Biochemist: The target is an N-acetylmuramoyl-L-alanine amidase domain-containing protein from Lachnospiraceae, possibly just one domain of it: MKLIQKYLTKSGCYRAGRKIAVKGLMIHSVGCPQPRASAFISNWDKADAGACVHAIVEPGGDVYQLLPWDCRGWHCGGDANETHIGVEMTEPATIRYTGGAD

The starting binder is a nanobody, numbered sequentially along its chain: QVQLQESGGGLVQAGGSLRLSCAASRSLSGILVVNWYRQPPGMQRELVATIIIGGTTNYADSVKGRFTISRDRARNTVYLQMNSLKPEDTGVYYCNAFALNFNVSAIESYWGQGTQVTVSS

The predicted pose of the binder on its target:
């Protein structure tokens, strides 16, 4: 497992620089079968991006840190942006989890 | 901060099994990644297995098919099931976690003290 820092320096979250007191981690899924973090990072590292997360995790186990941990992210529609580190889980390109008993 | 305590090491015959435990001092929900490392005698520490907060697991090639990493969220514990043990698996096994430190609002790395595994031929 590697932890790789690639901060979203062009994003609104990063540039706003709002700090939070972190109370926990919140797990999100990217909602599509795209396993590569780089595909999402390029879309999020923009001034007009509507979402920012602190980390994105590939199925192979590599973790990309995209914001300082105490930076307020835009990963939730509610109060969890004020209290939680947001972690996006990428999904395998295969449809292994859909419809299975596993 | 989180404290990690390994247990379950010992002496075992080749071909045998052991189950290592890594007990965390608090909820696994604040732990991004848990790793098992091992340090064979006179050698560098090497990564053995990883479990990530979403459940994804990864293994070193030398242990694939023999070792299984798992977790019990209710007990705040991560396990390493080691089957078909070989003398080459001898070493000190360390639990490592990247976990939230609430005092500084950051993910930091934490290590247990290790547990000895000895596999006799």
């Amino acid at each position: 497992m590697k932890l790789i820092q690639k901060y979203l320096t062009k994003s609104g979250c990063y540039r706003a620089g709002r700090k939070i007191a972190v109370k926990g981690l919140m797990i999100h899924s990217v909602g599509c079968p795209q396993p590569r973090a780089s595909a999402f990072i390029s879309n999020w590292d923009k001034a007009d991006a509507g979402a920012c997360v602190h980390a994105i995790v590939e199925p192979g186990g590599d973790v990309y840190q995209l914001l300082p941990w105490d930076c307020r992210g835009w990963h939730c529609g509610g109060d969890a942006n004020e209290t939680h580190i947001g972690v996006e889980m990428t999904e395998p390109a295969t449809i292994r989890y859909t419809g299975g008993a596993d | 901060q989180v404290q990690l305590q390994e247990s379950g090491g010992g002496l075992v015959q080749a071909g045998g099994s052991l189950r290592l435990s890594c007990a965390a001092s608090r909820s696994l929900s604040g732990i991004l990644v848990v790793n098992w490392y091992r340090q064979p005698p006179g050698m560098q520490r090497e990564l053995v297995a990883t479990i990530i907060i979403g459940g994804t697991t990864n293994y070193a090639d030398s242990v694939k098919g023999r070792f299984t990493i798992s977790r019990d969220r209710a007990r705040n514990t991560v396990y390493l099931q080691m089957n078909s043990l070989k003398p080459e698996d001898t070493g000190v096994y360390y639990c490592n976690a990247f976990a939230l430190n609430f005092n500084v609002s950051a993910i930091e790395s934490y290590w247990g003290q290790g547990t000895q595994v000895t596999v006799s031929s």

Where does it sit?

Structural biologist: On a largely hydrophobic surface. CDR1 meets target Met1 and Val87, CDR2 covers target Leu25, Ile27, Val57 and Pro59, and CDR3 reaches target Met1, Val22, Trp69 and Ile85. Nothing here is measured: all structures and effects on binding are predictions. Each design is compared with the best so far, the parent sequence.

Biochemist: Should I prioritize Phe98Asn when choosing which binders to make?

Structural biologist: No, predicted binding falls sharply. Phe98 in CDR3 rests against target Met1, and with asparagine the binder finds no reliable placement. A small polar amide probably cannot replace that hydrophobic ring.

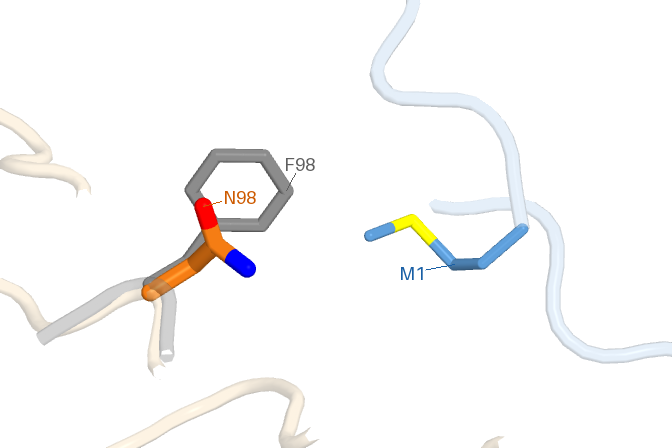
Phe98Asn laid onto the parent's pose beside target Met1, with the old side chain gray, the new one orange and target residues blue. Here and below, any dashes link polar atoms that lie close in one sampled model; only those that persist from model to model count as bonds in the text.

Biochemist: Tell me what Ile52Gln does to affinity.

Structural biologist: It leaves predicted affinity about unchanged. In CDR2, Ile52 touches target Val57 and Gly61. Glutamine keeps Val57, reaches Met89 and hydrogen-bonds to the Glu58 backbone, apparently an even trade. The parent stays.

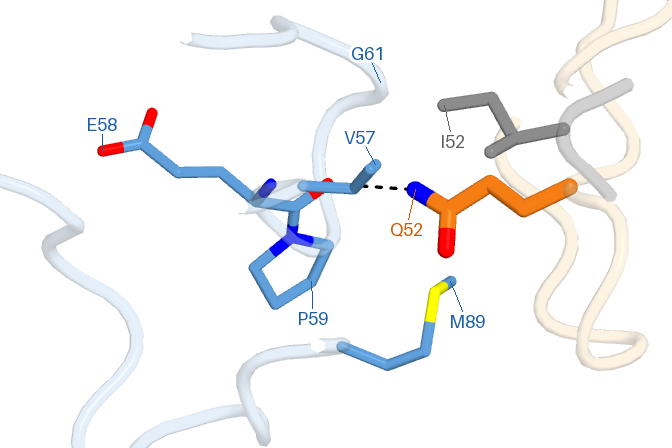
Ile52Gln among target Val57, Glu58, Gly61 and Met89.

Biochemist: A colleague thinks Gly30Leu with Ala99Glu binds more poorly than the parent sequence. Is that true?

Structural biologist: Yes, much more poorly in the prediction, with no dependable pose. Gly30 in CDR1 only grazes target Leu25, and Ala99 in CDR3 has no stable contact, so lost contacts don't explain it. Either mutation could be responsible.

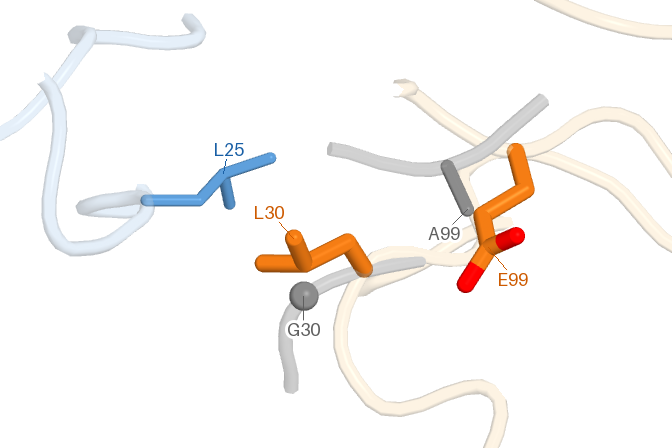
Gly30Leu and Ala99Glu, with target Leu25.

Biochemist: Should I expect Ser29Val with Leu100Ile to boost binding?

Structural biologist: Yes, a boost is predicted, and this becomes the parent sequence. Position 29 in CDR1 loses a faint contact with target Leu25, while position 100 in CDR3 moves from target Val22 and Gly24 to Leu25 and Trp69. The binder shifts, bringing its Leu32 onto target Val57 and its Phe98 onto target Lys2. The new hydrophobic fit may help, but neither mutation can be credited alone.

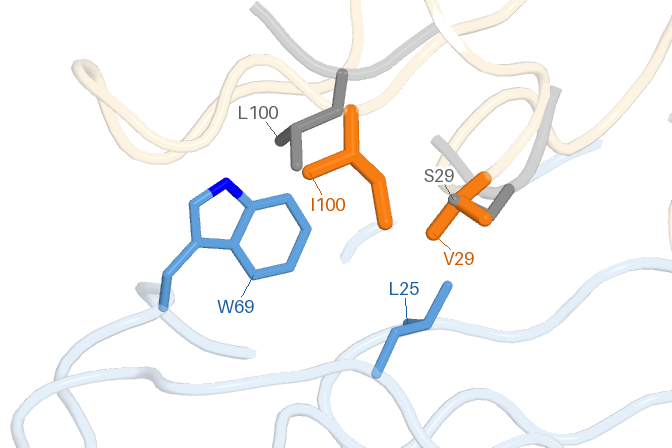
Ser29Val and Leu100Ile, with the old binder laid onto the new pose, and target Leu25 and Trp69.

Biochemist: Is this binder improved by Ser105Gly?

Structural biologist: It appears not; modelled binding worsens greatly. Ser105 in CDR3 lies against target Pro68 and Trp69 and hydrogen-bonds to the Trp69 backbone. Glycine makes only main-chain bonds, to Gln65 and Trp69, and binder Asn101 loses its own bond to Trp69. The side chain probably steadies this loop.

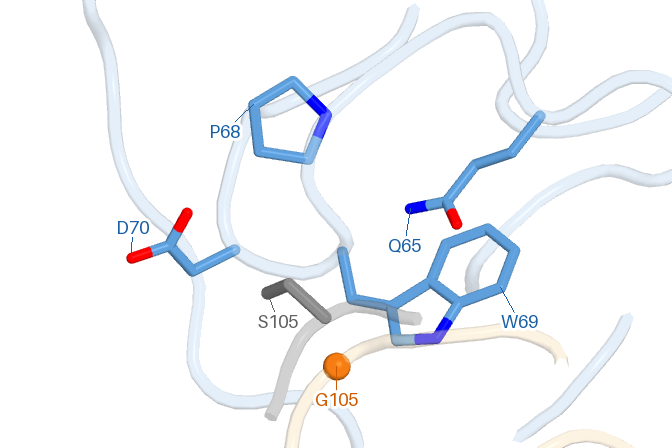
Ser105Gly beside target Gln65, Pro68 and Trp69.

Biochemist: Does Ala106Tyr deserve priority?

Structural biologist: No, predicted binding falls. Ala106 only brushes target Gln65 and Trp69. Tyrosine reaches target Gln5, but binder Ser105 loses its hold on Pro68 and Trp69, suggesting that the bulky ring displaces its neighbor.

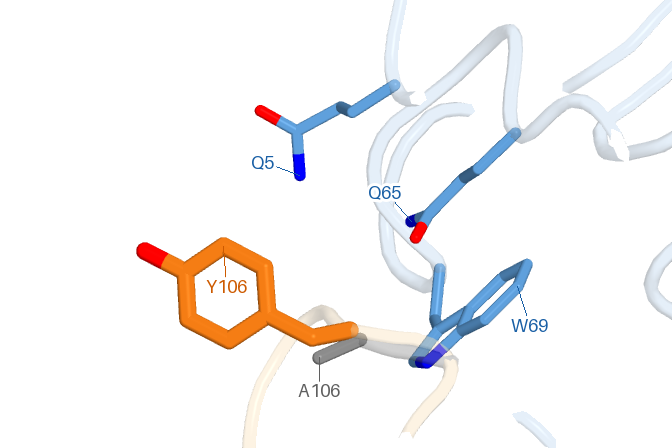
Ala106Tyr with target Gln5, Gln65 and Trp69.

Biochemist: What do Gly30Ser and Phe102Ile together do to affinity?

Structural biologist: Computed affinity stays about level, so the parent is kept. Serine, like glycine, skims target Leu25. In CDR3, Ile102 retains target Val22 and exchanges Ile85 for Trp69, so an aromatic ring seems dispensable there.

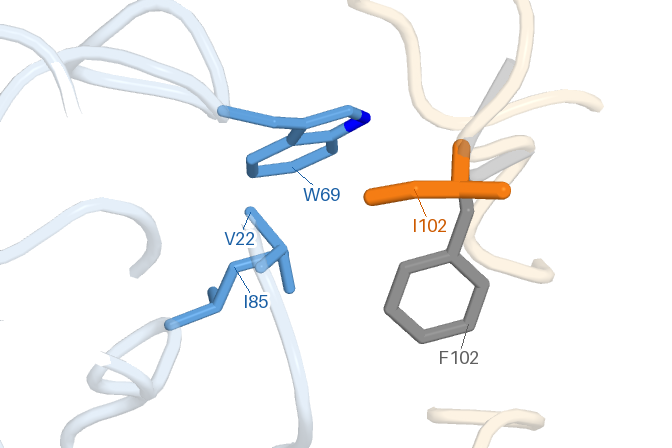
Phe102Ile among target Val22, Trp69 and Ile85.

Biochemist: Is my colleague right that Phe98Val with Ile100Leu weakens binding?

Structural biologist: Yes, according to the prediction. Phe98 spans target Met1, Lys2, Leu3 and Val63, whereas valine reaches only Met1 and Val63. Leu100 trades target Trp69 for Gly24, the binder shifts, and CDR3 loses backbone bonds to target Gln65 and Trp69. Both mutations may contribute.

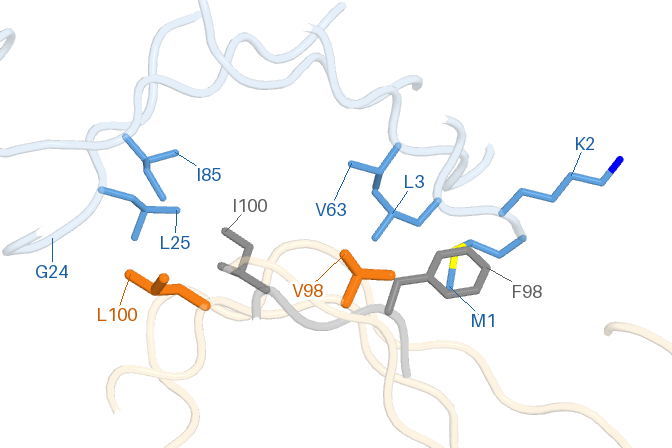
Phe98Val and Ile100Leu with target Met1, Lys2, Leu3, Gly24, Leu25 and Val63.

Biochemist: Should I expect a boost from Ser105Gly with Ala106Asp?

Structural biologist: No, expect a steep decline. No credible pose remains to preserve the serine's contacts with target Gln65, Pro68 and Trp69. Glycine alone is already costly, so the effect of replacing the lightly engaged alanine with a charge is unclear.

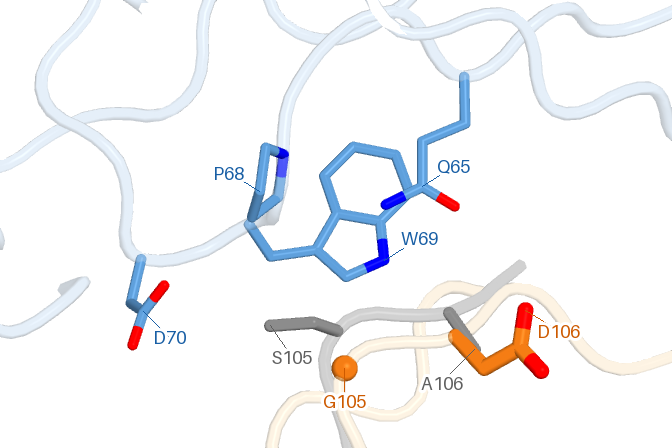
Ser105Gly and Ala106Asp near target Gln65, Pro68, Trp69 and Asp70.

Biochemist: Does Asn58Thr improve the binder?

Structural biologist: It appears so; predicted binding rises, making this the parent sequence. Asn58 in CDR2 hydrogen-bonds to the backbone of target Pro59, while threonine merely grazes Pro59 and Gly60. Binder Ile52 and Thr56 now settle against Pro59, though Ile100 leaves target Leu25. The shorter side chain may let CDR2 fit more snugly.

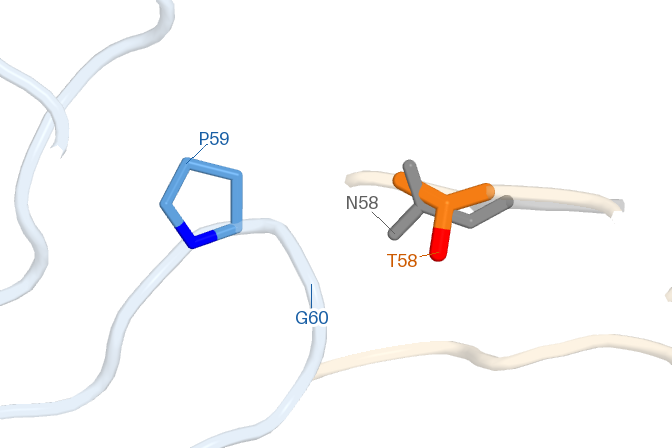
Asn58Thr beside target Pro59 and Gly60.

Biochemist: Should I put Ser105Asp high on my list?

Structural biologist: No particular reason; predicted binding is similar, and the parent stays. Aspartate keeps the contact with target Pro68 and a bond to the Trp69 backbone, while its main chain switches from Gln65 to Gln5. Those retained contacts may offset having a negative charge near target Asp70.

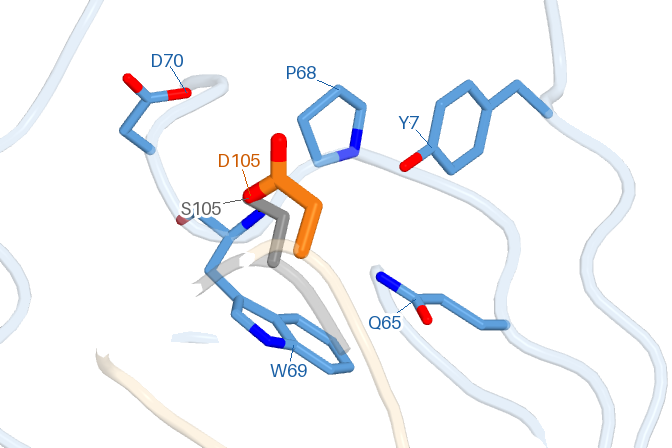
Ser105Asp among target Gln65, Pro68, Trp69 and Asp70.

Biochemist: Tell me how Leu32Ile affects affinity.

Structural biologist: It lowers predicted affinity drastically. Leu32 in CDR1 nestles against target Val57 and Val87, but isoleucine yields no trustworthy pose. Since both are hydrophobic, shape probably matters: isoleucine branches closer to the backbone.

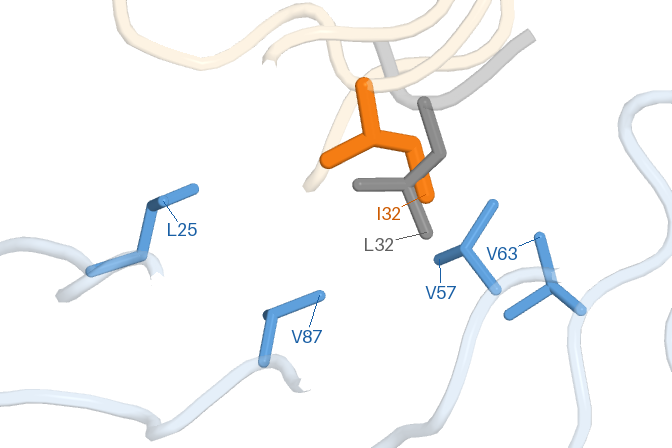
Leu32Ile with target Leu25, Val57, Val63 and Val87.

Biochemist: My colleague suspects Leu32Gln binds less well than the parent. Your opinion?

Structural biologist: The prediction agrees, by a wide margin, and again the binder has no clear placement. A polar amide likely suits target Val57 and Val87 poorly.

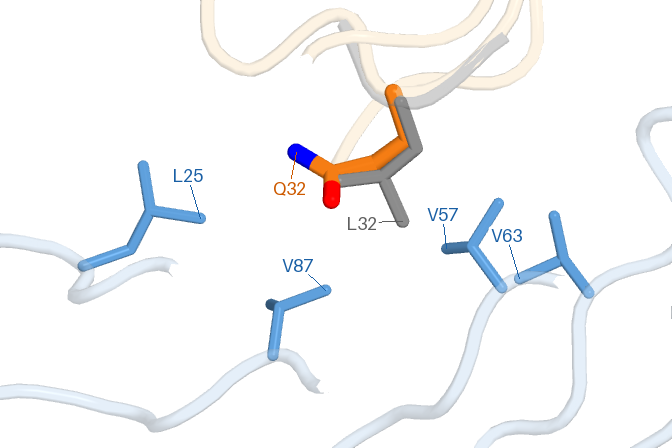
Leu32Gln laid onto the parent's pose near target Val57 and Val87.

Biochemist: Is a boost likely from Leu32Ile with Thr50Ser?

Structural biologist: No, expect a large decline, with no settled pose. Thr50 in CDR2 makes only glancing contact with target Met1, Gly60 and Gly61. Trimming it to serine does not rescue Leu32Ile, which could explain the result by itself.

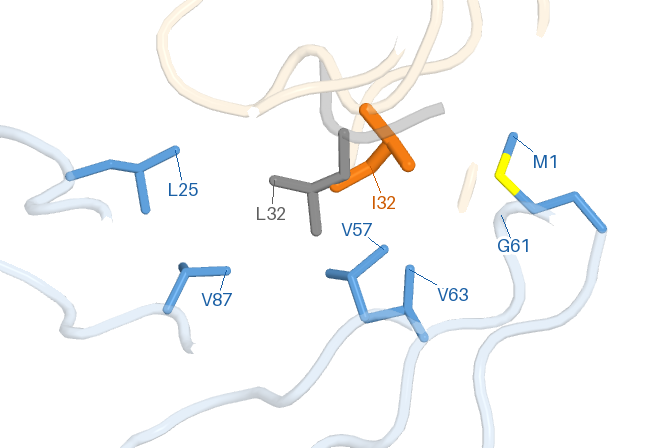
Leu32Ile among target Val57, Val63 and Val87.

Biochemist: Is the binder improved by Ile100Leu with Val104Glu?

Structural biologist: It appears not; modelled binding is far worse. Leu100 leaves target Trp69 for Val22 and Gly24. Glu104 loses the valine's backbone bond to Trp69, and binder Asn101 loses its bond too. CDR3 seems to slip off the tryptophan, through either mutation or both.

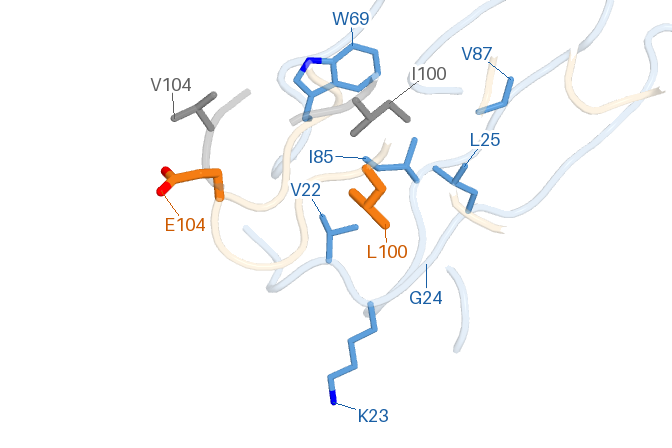
Ile100Leu and Val104Glu with target Val22, Gly24 and Trp69.

Biochemist: Should I prioritize Val33Arg with Gly54Leu?

Structural biologist: No, predicted binding drops steeply and the pose becomes uncertain. Val33 in CDR1 sits against target Gly61, and Gly54 in CDR2 just brushes target Met89. Both replacements add bulk that may not fit.

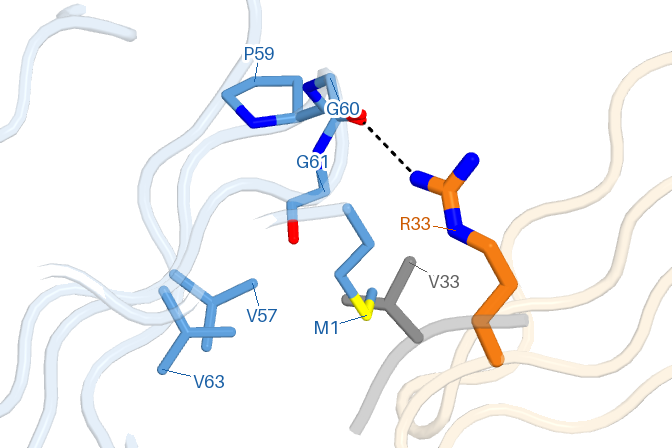
Val33Arg near target Met1, Val57 and Gly61.

Biochemist: What does Val33Arg alone do to affinity?

Structural biologist: It lowers predicted affinity greatly. Arginine leaves target Gly61 for Met1, the binder shifts, and its Leu32 comes off target Val57 and Val87. The long, charged side chain seems enough to disrupt CDR1 without Gly54Leu.

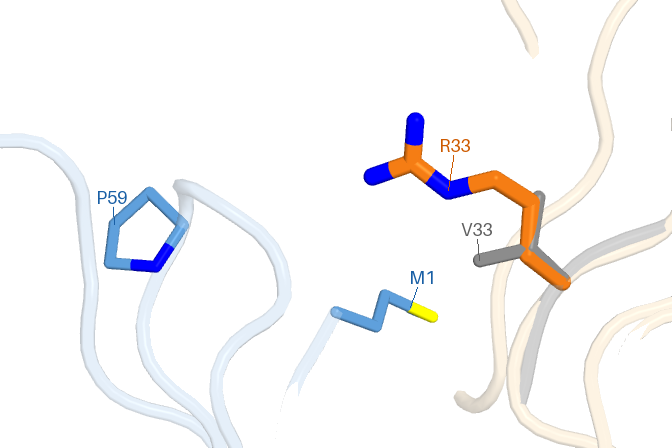
Val33Arg, with the old binder laid onto the new pose, and target Met1 and Pro59.

Biochemist: Is it true, as my colleague thinks, that Phe102Met with Ser105Asn binds more poorly?

Structural biologist: No, predicted binding is comparable, and the parent stands. Methionine keeps target Val22 and swaps Ile85 for Trp69. Asparagine preserves the serine's contacts and adds bonds to target Gln5 and Tyr7. Losses at target Met1 and Lys2, from binder Tyr37 and Phe98, may cancel that gain.

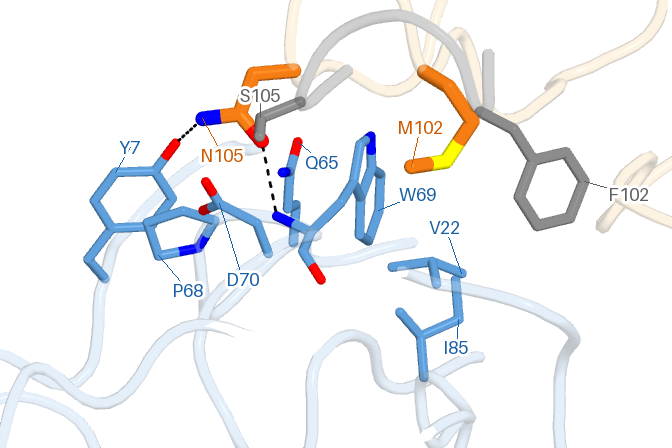
Phe102Met and Ser105Asn with target Tyr7, Val22, Gln65, Trp69 and Ile85.

Biochemist: Should I expect Ile52Ala with Glu108Leu to boost binding?

Structural biologist: No, expect a major decline. Ile52 presses on target Val57 and Pro59, which alanine scarcely reaches. In CDR3, position 108 loses only a faint contact with target Leu3. The lost CDR2 packing is a plausible cause, though the mutations are not separated.

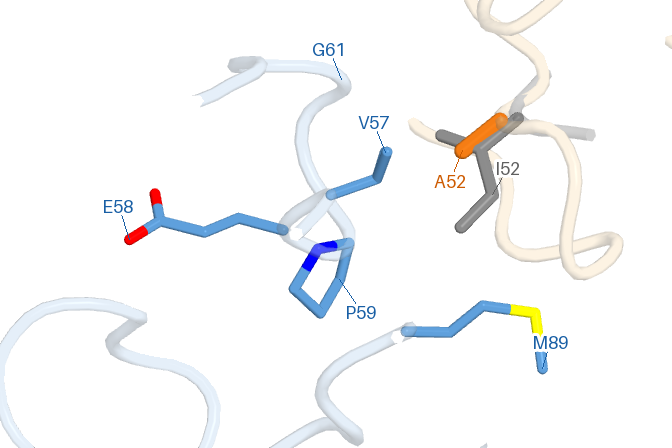
Ile52Ala beside target Val57, Glu58 and Pro59.

Biochemist: Which design is best overall?

Structural biologist: The one carrying Ser29Val, Asn58Thr and Leu100Ile. It is predicted to bind far better than the start, with moderate confidence in the interface: QVQLQESGGGLVQAGGSLRLSCAASRSLVGILVVNWYRQPPGMQRELVATIIIGGTTTYADSVKGRFTISRDRARNTVYLQMNSLKPEDTGVYYCNAFAINFNVSAIESYWGQGTQVTVSS

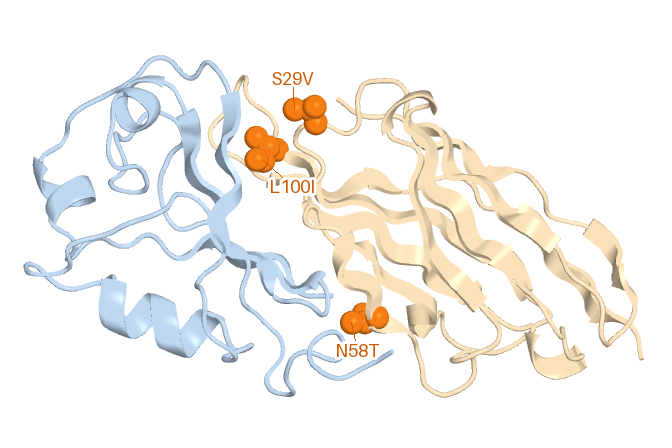
The whole final complex, target pale blue and binder pale orange, with side chains that differ from the start as orange spheres.

Biochemist: So what does this target want from a binder?

Structural biologist: The predictions favor closely fitted hydrophobic side chains: binder Leu32 on target Val57 and Val87, compact Val33 against target Gly61, and the large Phe98 across target Met1, Lys2, Leu3 and Val63. In CDR2, they favor threonine over asparagine at 58, with isoleucine, or apparently glutamine, at 52 to reach target Val57.

Around target Trp69 and Gln65, they favor a CDR3 held by backbone hydrogen bonds, with Ile100 and Ile107 against the tryptophan. Binder position 105 suits a small polar side chain such as serine, aspartate or asparagine, and 102 seems to accept several hydrophobic ones.

They argue against isoleucine or glutamine at binder position 32, arginine at 33, asparagine at 98, glycine at 105 and tyrosine at 106.